# Side-chain preferences of a minibinder against an archaeal MOSC domain protein

A loop proline marks this site on an archaeal MOSC domain-containing protein. With the leucine beside it, it forms a small nonpolar patch near an arginine and several acidic residues. The binder is a 65-residue miniprotein with two helices joined by a loop. All structures and binding effects described here are computed, and none is measured.

Target sequence: MSGGDDGTESHSLRGASDRRSLLEFRDVVEGMEPLATAALDDPLNPDELRISLADGIGPASRGRFDVRWSTTNDYNIHYTDDRGRNLRWDVHPHEYPAPDDESHFHPPPDASSDDGAVEASCIDVRQVQLVARATVTLWRTLYDAESLEEPNGVVDPP

Starting binder: MPLSPETRRRLEALLAFYEAQYPQYSRSIEQLRRRGRSRRAERLLEAAREHFRRQIARLRALLAQ

The predicted pose of the binder on its target:
């Protein structure tokens, strides 16, 4: 059983990349989380906002979010760390049956797209600033708990 | 000049937020010190906690007017 990198599904957002939304996401993250530093991959024509975390959850010592956001407000928020653990929250049309119409959570360690593994996302807002606050809140909760056991849990997101 | 009621409510909400976050940062710093794995993260959290401490003091002074 090989641990596959399955980034194929993460590139199917509807619409062009939305630079303004990525900057708004960045500003929320850097304003809320002291361990986070965020930068666009390209300041003029960005595909992603990359958020580096100065520490990791539990056994990890680093983490990163890669955020894509489209002009139709589809998004992909992919977390990875130096222990090879991956998870993802996204909103996009999907190519397989899922528990929710467009909003999904792909659980660790490989951000699984298996039908039995995909869950409805706990992030139930669509405005970029609110999604960013939820993302930071979820990360901080997991970081303080030192565990990725319930990443798609009920927290007090906006 | 006295604070408007709307401004007072906003400052009280901000103070409550900082007061709730401060002990969480202290617990995170303690956990980092026990694990010993990232002095940079420790320093970043210490700086953030110090910032929150200063803001709490400033907000309390403003609200005492």
């Amino acid at each position: 059983m090989s641990g596959g990198d399955d980034g194929t599904e993460s590139h199917s957002l509807r619409g062009a990349s939305d630079r303004r939304s990525l900057l708004e996401f960045r500003d929320v993250v850097e304003g809320m989380e002291p361990l986070a530093t965020a930068a666009l991959d390209d300041p003029l024509n960005p595909d992603e906002l990359r958020i580096s975390l100065a520490d990791g959850i539990g056994p990890a010592s680093r983490g990163r979010f890669d955020v894509r956001w489209s002009t139709t407000n589809d998004y992909n928020i992919h977390y990875t760390d130096d222990r090879g653990r991956n998870l993802r929250w996204d909103v996009h049309p999907h190519e397989y049956p899922a528990p929710d119409d467009e909003s999904h959570f792909h659980p660790p360690p490989d951000a699984s797209s298996d039908d039995g593994a995909v869950e409805a996302s706990c992030i139930d807002v669509r405005q970029v600033q609110l999604v960013a606050r939820a993302t930071v809140t979820l990360w901080r909760t997991l970081y303080d708990a030192e565990s990725l056991e319930e990443p798609n849990g009920v927290v007090d997101p906006p | 000049m006295p604070l408007s009621p709307e401004t007072r409510r906003r400052l009280e909400a901000l103070l409550a937020f900082y007061e709730a976050q401060y002990p969480q940062y202290s617990r995170s710093i303690e956990q980092l010190r026990r694990r010993g794995r990232s002095r940079r993260a420790e320093r970043l959290l210490e700086a953030a906690r110090e910032h929150f401490r200063r803001q709490i003091a400033r907000l309390r002074a403003l609200l005492a007017q």

Each candidate is made from the baseline, the best design so far. Target residues are always labelled as such, and all others belong to the binder.

## 1. S28G/L45A

In helix 1, S28 hydrogen-bonds to target R140 and D144, while L45 in helix 2 rests on target P34 and L35. The candidate is predicted to bind far more loosely than the baseline. It has no reliable pose, plausibly because both truncations remove contacting atoms.

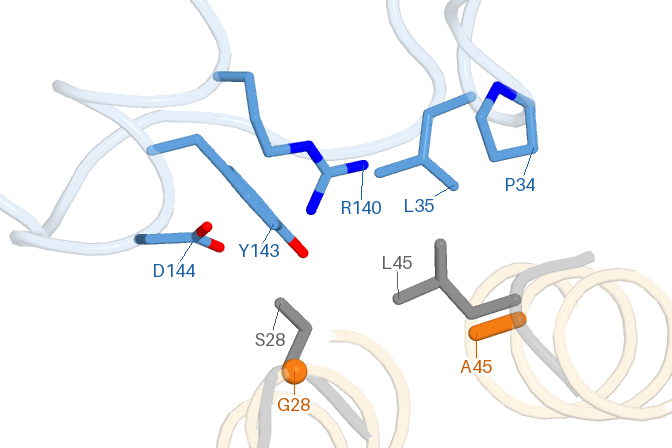
S28G/L45A is overlaid on the baseline pose near target P34, L35, R140 and D144, with old side chains gray, new ones orange and target residues blue. Dashes in these pictures mark polar contacts in a single prediction; the discussion ignores those that don't recur across predictions.

## 2. L32H/R37D

L32 in helix 1 touches target D55, with which loop residue R37 forms a salt bridge while also bonding to nearby target backbone. In this variant, the modelled interaction is greatly weakened. No dependable pose emerges, and repulsion between D37 and target D55 may contribute.

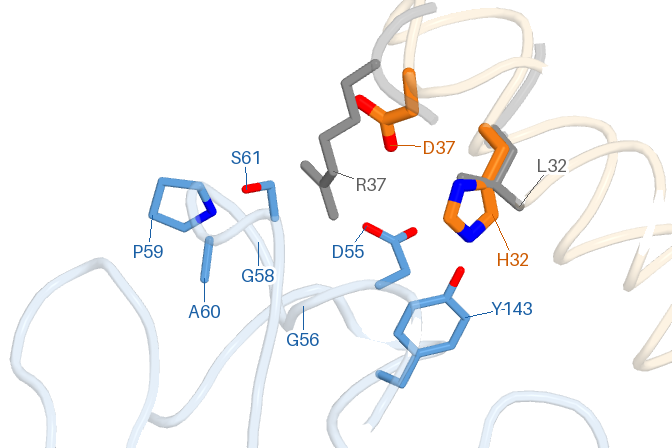
L32H/R37D is overlaid on the baseline pose near target D55, G56, G58 and A60.

## 3. L32Q/L45F

L32 contacts target D55, and L45 covers target P34 and L35. The predicted outcome is a large loss of binding. The binder's placement is uncertain, but phenylalanine may be too bulky for the leucine's space.

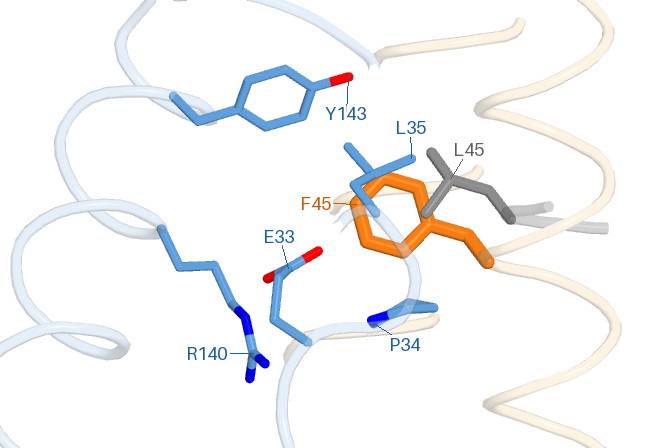
L45F is shown with target P34 and L35.

## 4. Y25K/A41V

Y25 in helix 1 lies against target P34, and A41 in helix 2 against target A54. With these mutations, binding is expected to be severely compromised. No convincing pose is found, leaving the lysine's charge and the valine's bulk as possible causes.

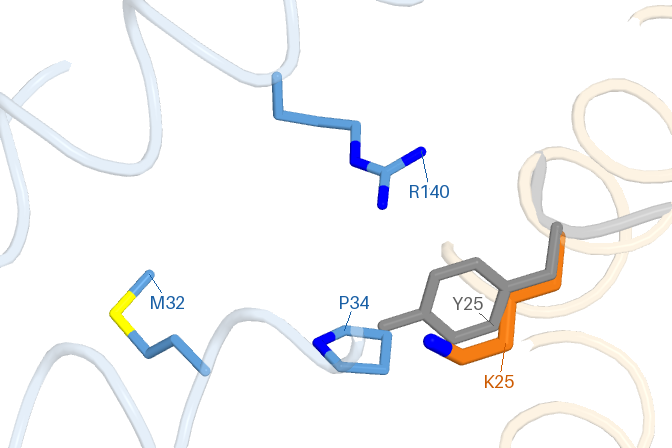
Y25K is overlaid on the baseline pose near target M32, P34 and R140.

## 5. L32R/A41G

L32 and A41 touch target D55 and A54, respectively. Predicted binding is much looser than the baseline's. Although arginine could in principle pair with the aspartate, no reliable complex supports this, and glycine may destabilize helix 2.

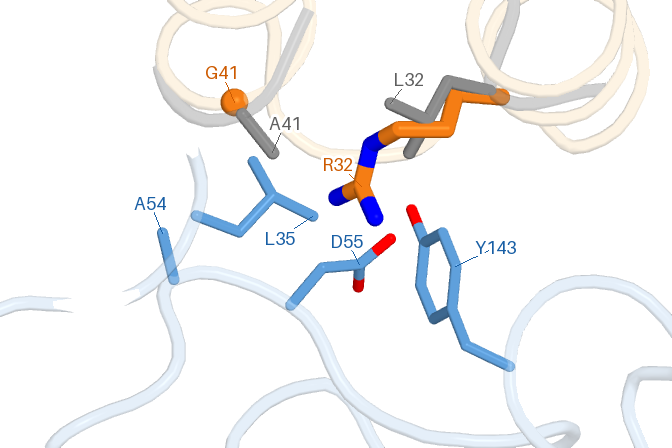
L32R/A41G is overlaid on the baseline pose near target A54 and D55.

## 6. Q31L/S38D/R40K/L44E

Q31 grazes target D144 and E146, S38 and R40 brush target A54, and L44 in helix 2 sits on target L35. The computed interaction is sharply weakened. The pose is unresolved, though a charge against the nonpolar patch is a likely liability.

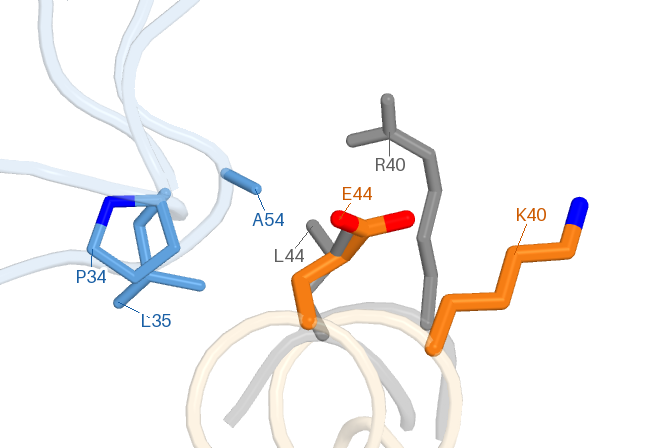
R40K/L44E is shown with target P34, L35 and A54.

## 7. R35N/A41H/L44V

R35 in helix 1 forms a salt bridge with target E146, while A41 and L44 meet target A54 and L35. The result is a large predicted loss of binding. Without a trustworthy pose, removal of the charge pair cannot be separated from altered packing.

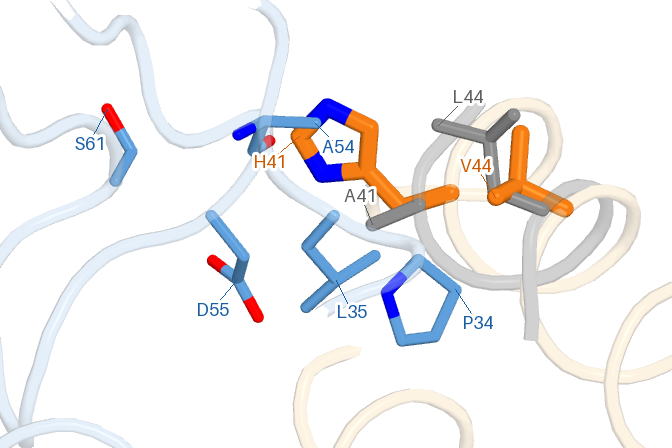
A41H/L44V is overlaid on the baseline pose near target L35, A54 and D55.

## 8. Q21L/L44I

Q21 in helix 1 has no persistent target contact, and L44 touches target L35. Binding is predicted to improve, and the candidate becomes the baseline. I44 reaches both target P34 and L35, while L21 makes no lasting contact and A41 leaves target A54. Fuller coverage of the patch may explain the gain, although neither mutation is tested alone.

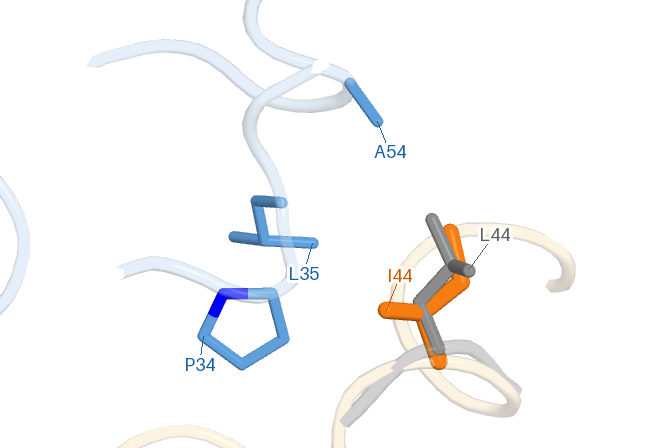
L44I is shown with target P34, L35 and A54.

## 9. Q31A/I44E

Q31 now hydrogen-bonds to target E146 and the backbone of target D144, and I44 covers the nonpolar patch. The candidate is modelled as a far looser binder. Its pose is undetermined, as with the earlier glutamate at position 44, but both candidates also lose Q31.

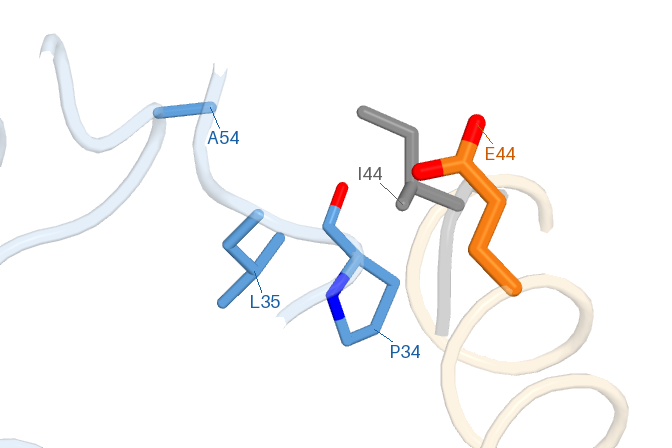
I44E is shown with target P34 and L35.

## 10. R27G/L32Q

R27 in helix 1 has no regular target partner, and L32 lightly touches target D55 and Y143. In this variant, the predicted interaction is weakened. Yet Q32 hydrogen-bonds to both residues, and F17 gains contact with target M32 and R133. These contacts do not explain the decline, which may reflect a glycine within the helix.

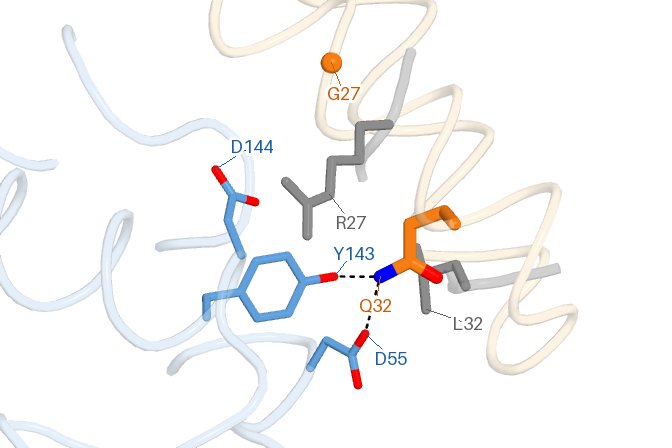
R27G/L32Q is shown with target D55, Y143 and D144.

## 11. Q24E/H51F

Q24 in helix 1 leans on target R140 and hydrogen-bonds to target D144, whereas H51 in helix 2 has no stable contact. The computed outcome is a loss of binding. Neither new residue engages the target steadily, and target D144 may repel the glutamate.

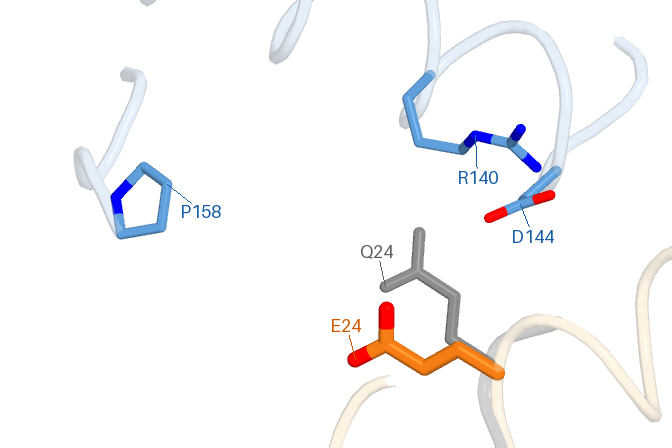
Q24E is shown with target R140, D144 and P158.

## 12. Y25F/Q31R

Y25 contacts target P34 and R140, and Q31 bonds to target E146 and the backbone of target D144. Binding is expected to improve, and both mutations are carried forward. F25 stays on target P34. R31 forms salt bridges with target D144 and E146, lies along target Y143 and bonds to its backbone. This charge pairing plausibly outweighs the loss of R37's bridge to target D55, though Y25F may also contribute.

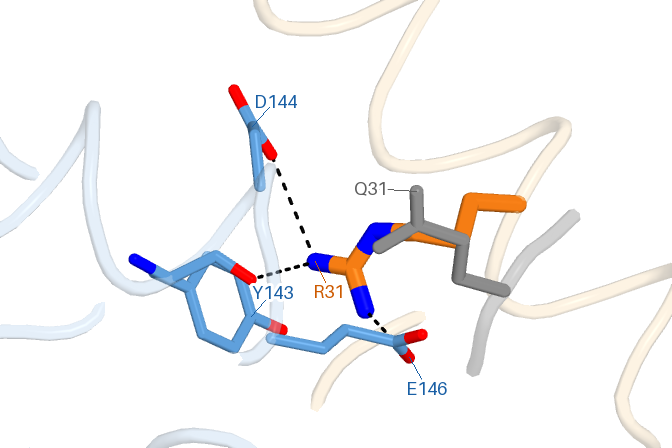
Q31R is shown with target Y143, D144 and E146.

## 13. Q24D/F25T/R31H/R35H

Q24 grazes target R140, F25 covers target P34, and both arginines pair with target acids. Predicted binding is far looser than the baseline's. H35 hydrogen-bonds to target E146, but the other three positions disengage. Shorter, mostly neutral histidines probably substitute poorly for arginines here.

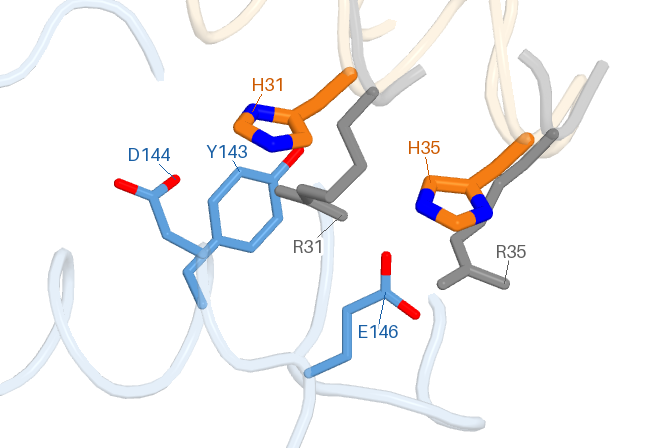
R31H/R35H is shown with target Y143, D144 and E146.

## 14. R31Q/I44A

R31 bridges target D144 and E146, while I44 spans target P34 and L35. The modelled interaction is greatly weakened. No credible pose remains, possibly because charge pairing and nonpolar packing are reduced together.

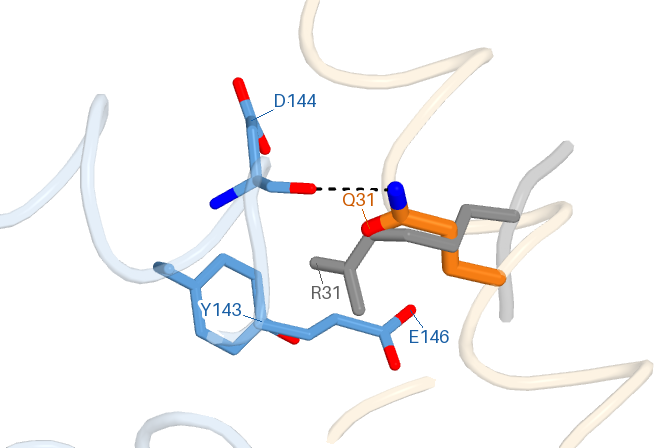
R31Q is shown with target Y143, D144 and E146.

## 15. Q24A/A48F/F52M

Q24 skims target R140, and in helix 2, A48 sits against target P34 while F52 brushes target G31. The outcome is a large predicted loss of binding. F48 still touches the proline, but A24 and M52 lack steady contacts and L21 loses a contact with target M32. The larger side chain at position 48 may hold the surfaces apart.

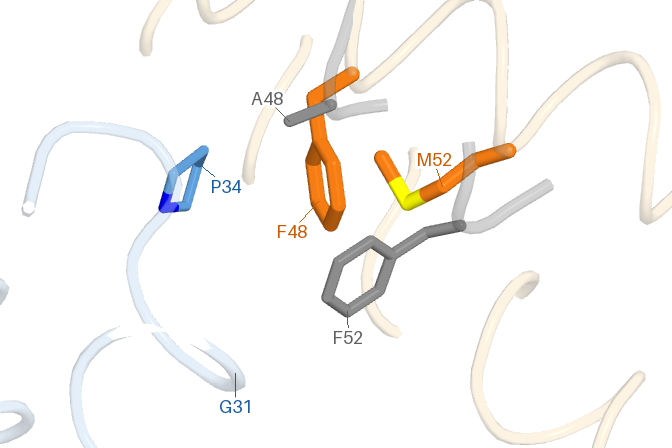
A48F/F52M is shown with target G31 and P34.

## 16. F17Y/Y22V/F25D

In helix 1, F17 rests on target M32 and R133, Y22 has no consistent contact, and F25 covers target P34. Binding is predicted to improve, and all three mutations enter the baseline. Y17 keeps the same partners and V22 remains unengaged. D25 forms a salt bridge with target R140, while F52 settles onto target P34. The binder may thus gain a charge pair without leaving the proline uncovered.

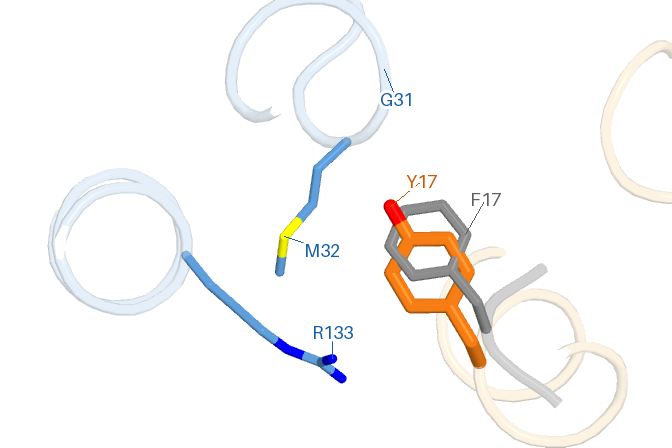
F17Y is shown with target G31, M32 and R133.

## 17. S28M/S38Y/F52L

S28 hydrogen-bonds to target R140 and D144, loop residue S38 bonds to target D55, and F52 contacts target P34. The candidate is predicted to bind much more loosely. It cannot be placed reliably, perhaps because bulky residues do not fit where the serines made hydrogen bonds.

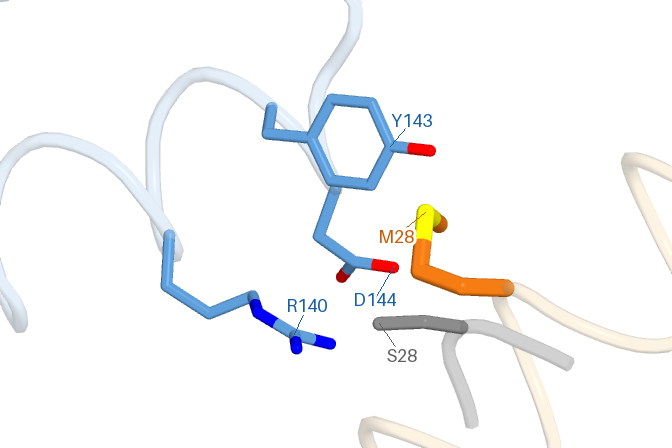
S28M is shown with target R140, Y143 and D144.

## 18. S28D/F52M

S28 again starts bonded to target R140 and D144, with F52 on target P34. The computed interaction is strongly weakened. M52 retains the proline contact. D28 pairs with target R140 but lies near the like charges of target E33 and D144, and D25 loses its bridge. The exchange therefore seems to add repulsion without a net gain at the arginine.

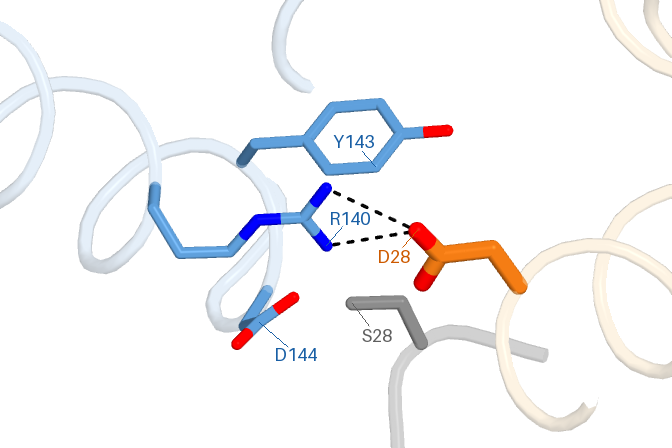
S28D is shown with target R140, Y143 and D144.

## 19. A13G/P23A/A41S/L59A

A41 now touches target D55, while A13 and P23 in helix 1 and L59 in helix 2 lack lasting contacts. The predicted outcome is a gain in binding, and all four mutations are kept. S41 hydrogen-bonds to target D55, and L21 regains contact with target M32. The new bond may help, as may removing a proline from a helix, but their effects are not separated.

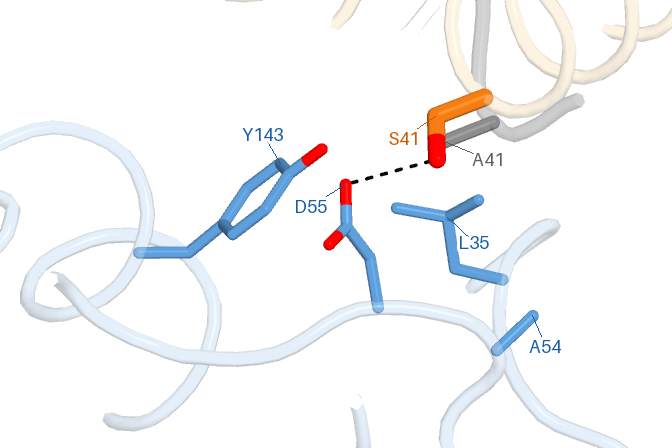
A41S is shown with target A54 and D55.

## The resulting design and the target's preferences

Candidate 19 is the best overall, with a confidently modelled interface and far better predicted binding than the starting design.

Final binder: MPLSPETRRRLEGLLAYYEALVAQDSRSIERLRRRGRSRRSERILEAAREHFRRQIARARALLAQ

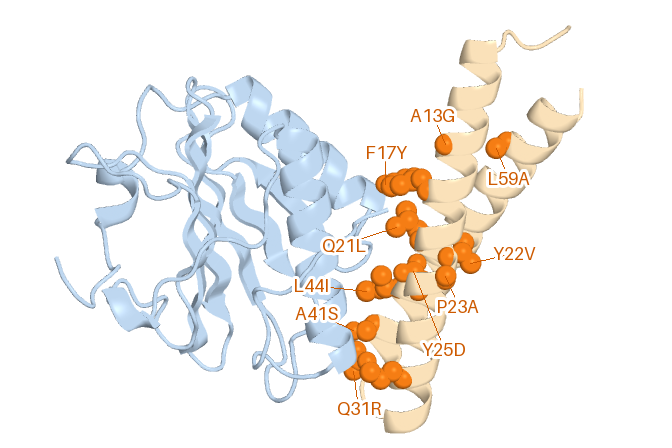
The final complex is shown with the target pale blue, the binder pale orange and side chains that differ from the start as orange spheres.

The predictions favor nonpolar coverage of target P34 and L35 by aliphatic I44 and L45, with a small A48 and an aromatic F52 also meeting the proline. Along helix 1, they favor an acid at position 25 for target R140, a small neutral hydroxyl at 28 for target R140 and D144, and arginines at 31 and 35 for the acidic region around target D144 and E146. Y17, L21 and a neutral Q24 extend the packing, while S41 offers target D55 a compact hydrogen-bond donor.

The predictions disfavor acids at positions 24, 28 and 44, added bulk at 28, 45 and 48, and truncation at 28, 44 and 45. Every candidate that replaces L32 or R35 also has weaker predicted binding. Because all candidates combine mutations, each of these preferences remains an inference.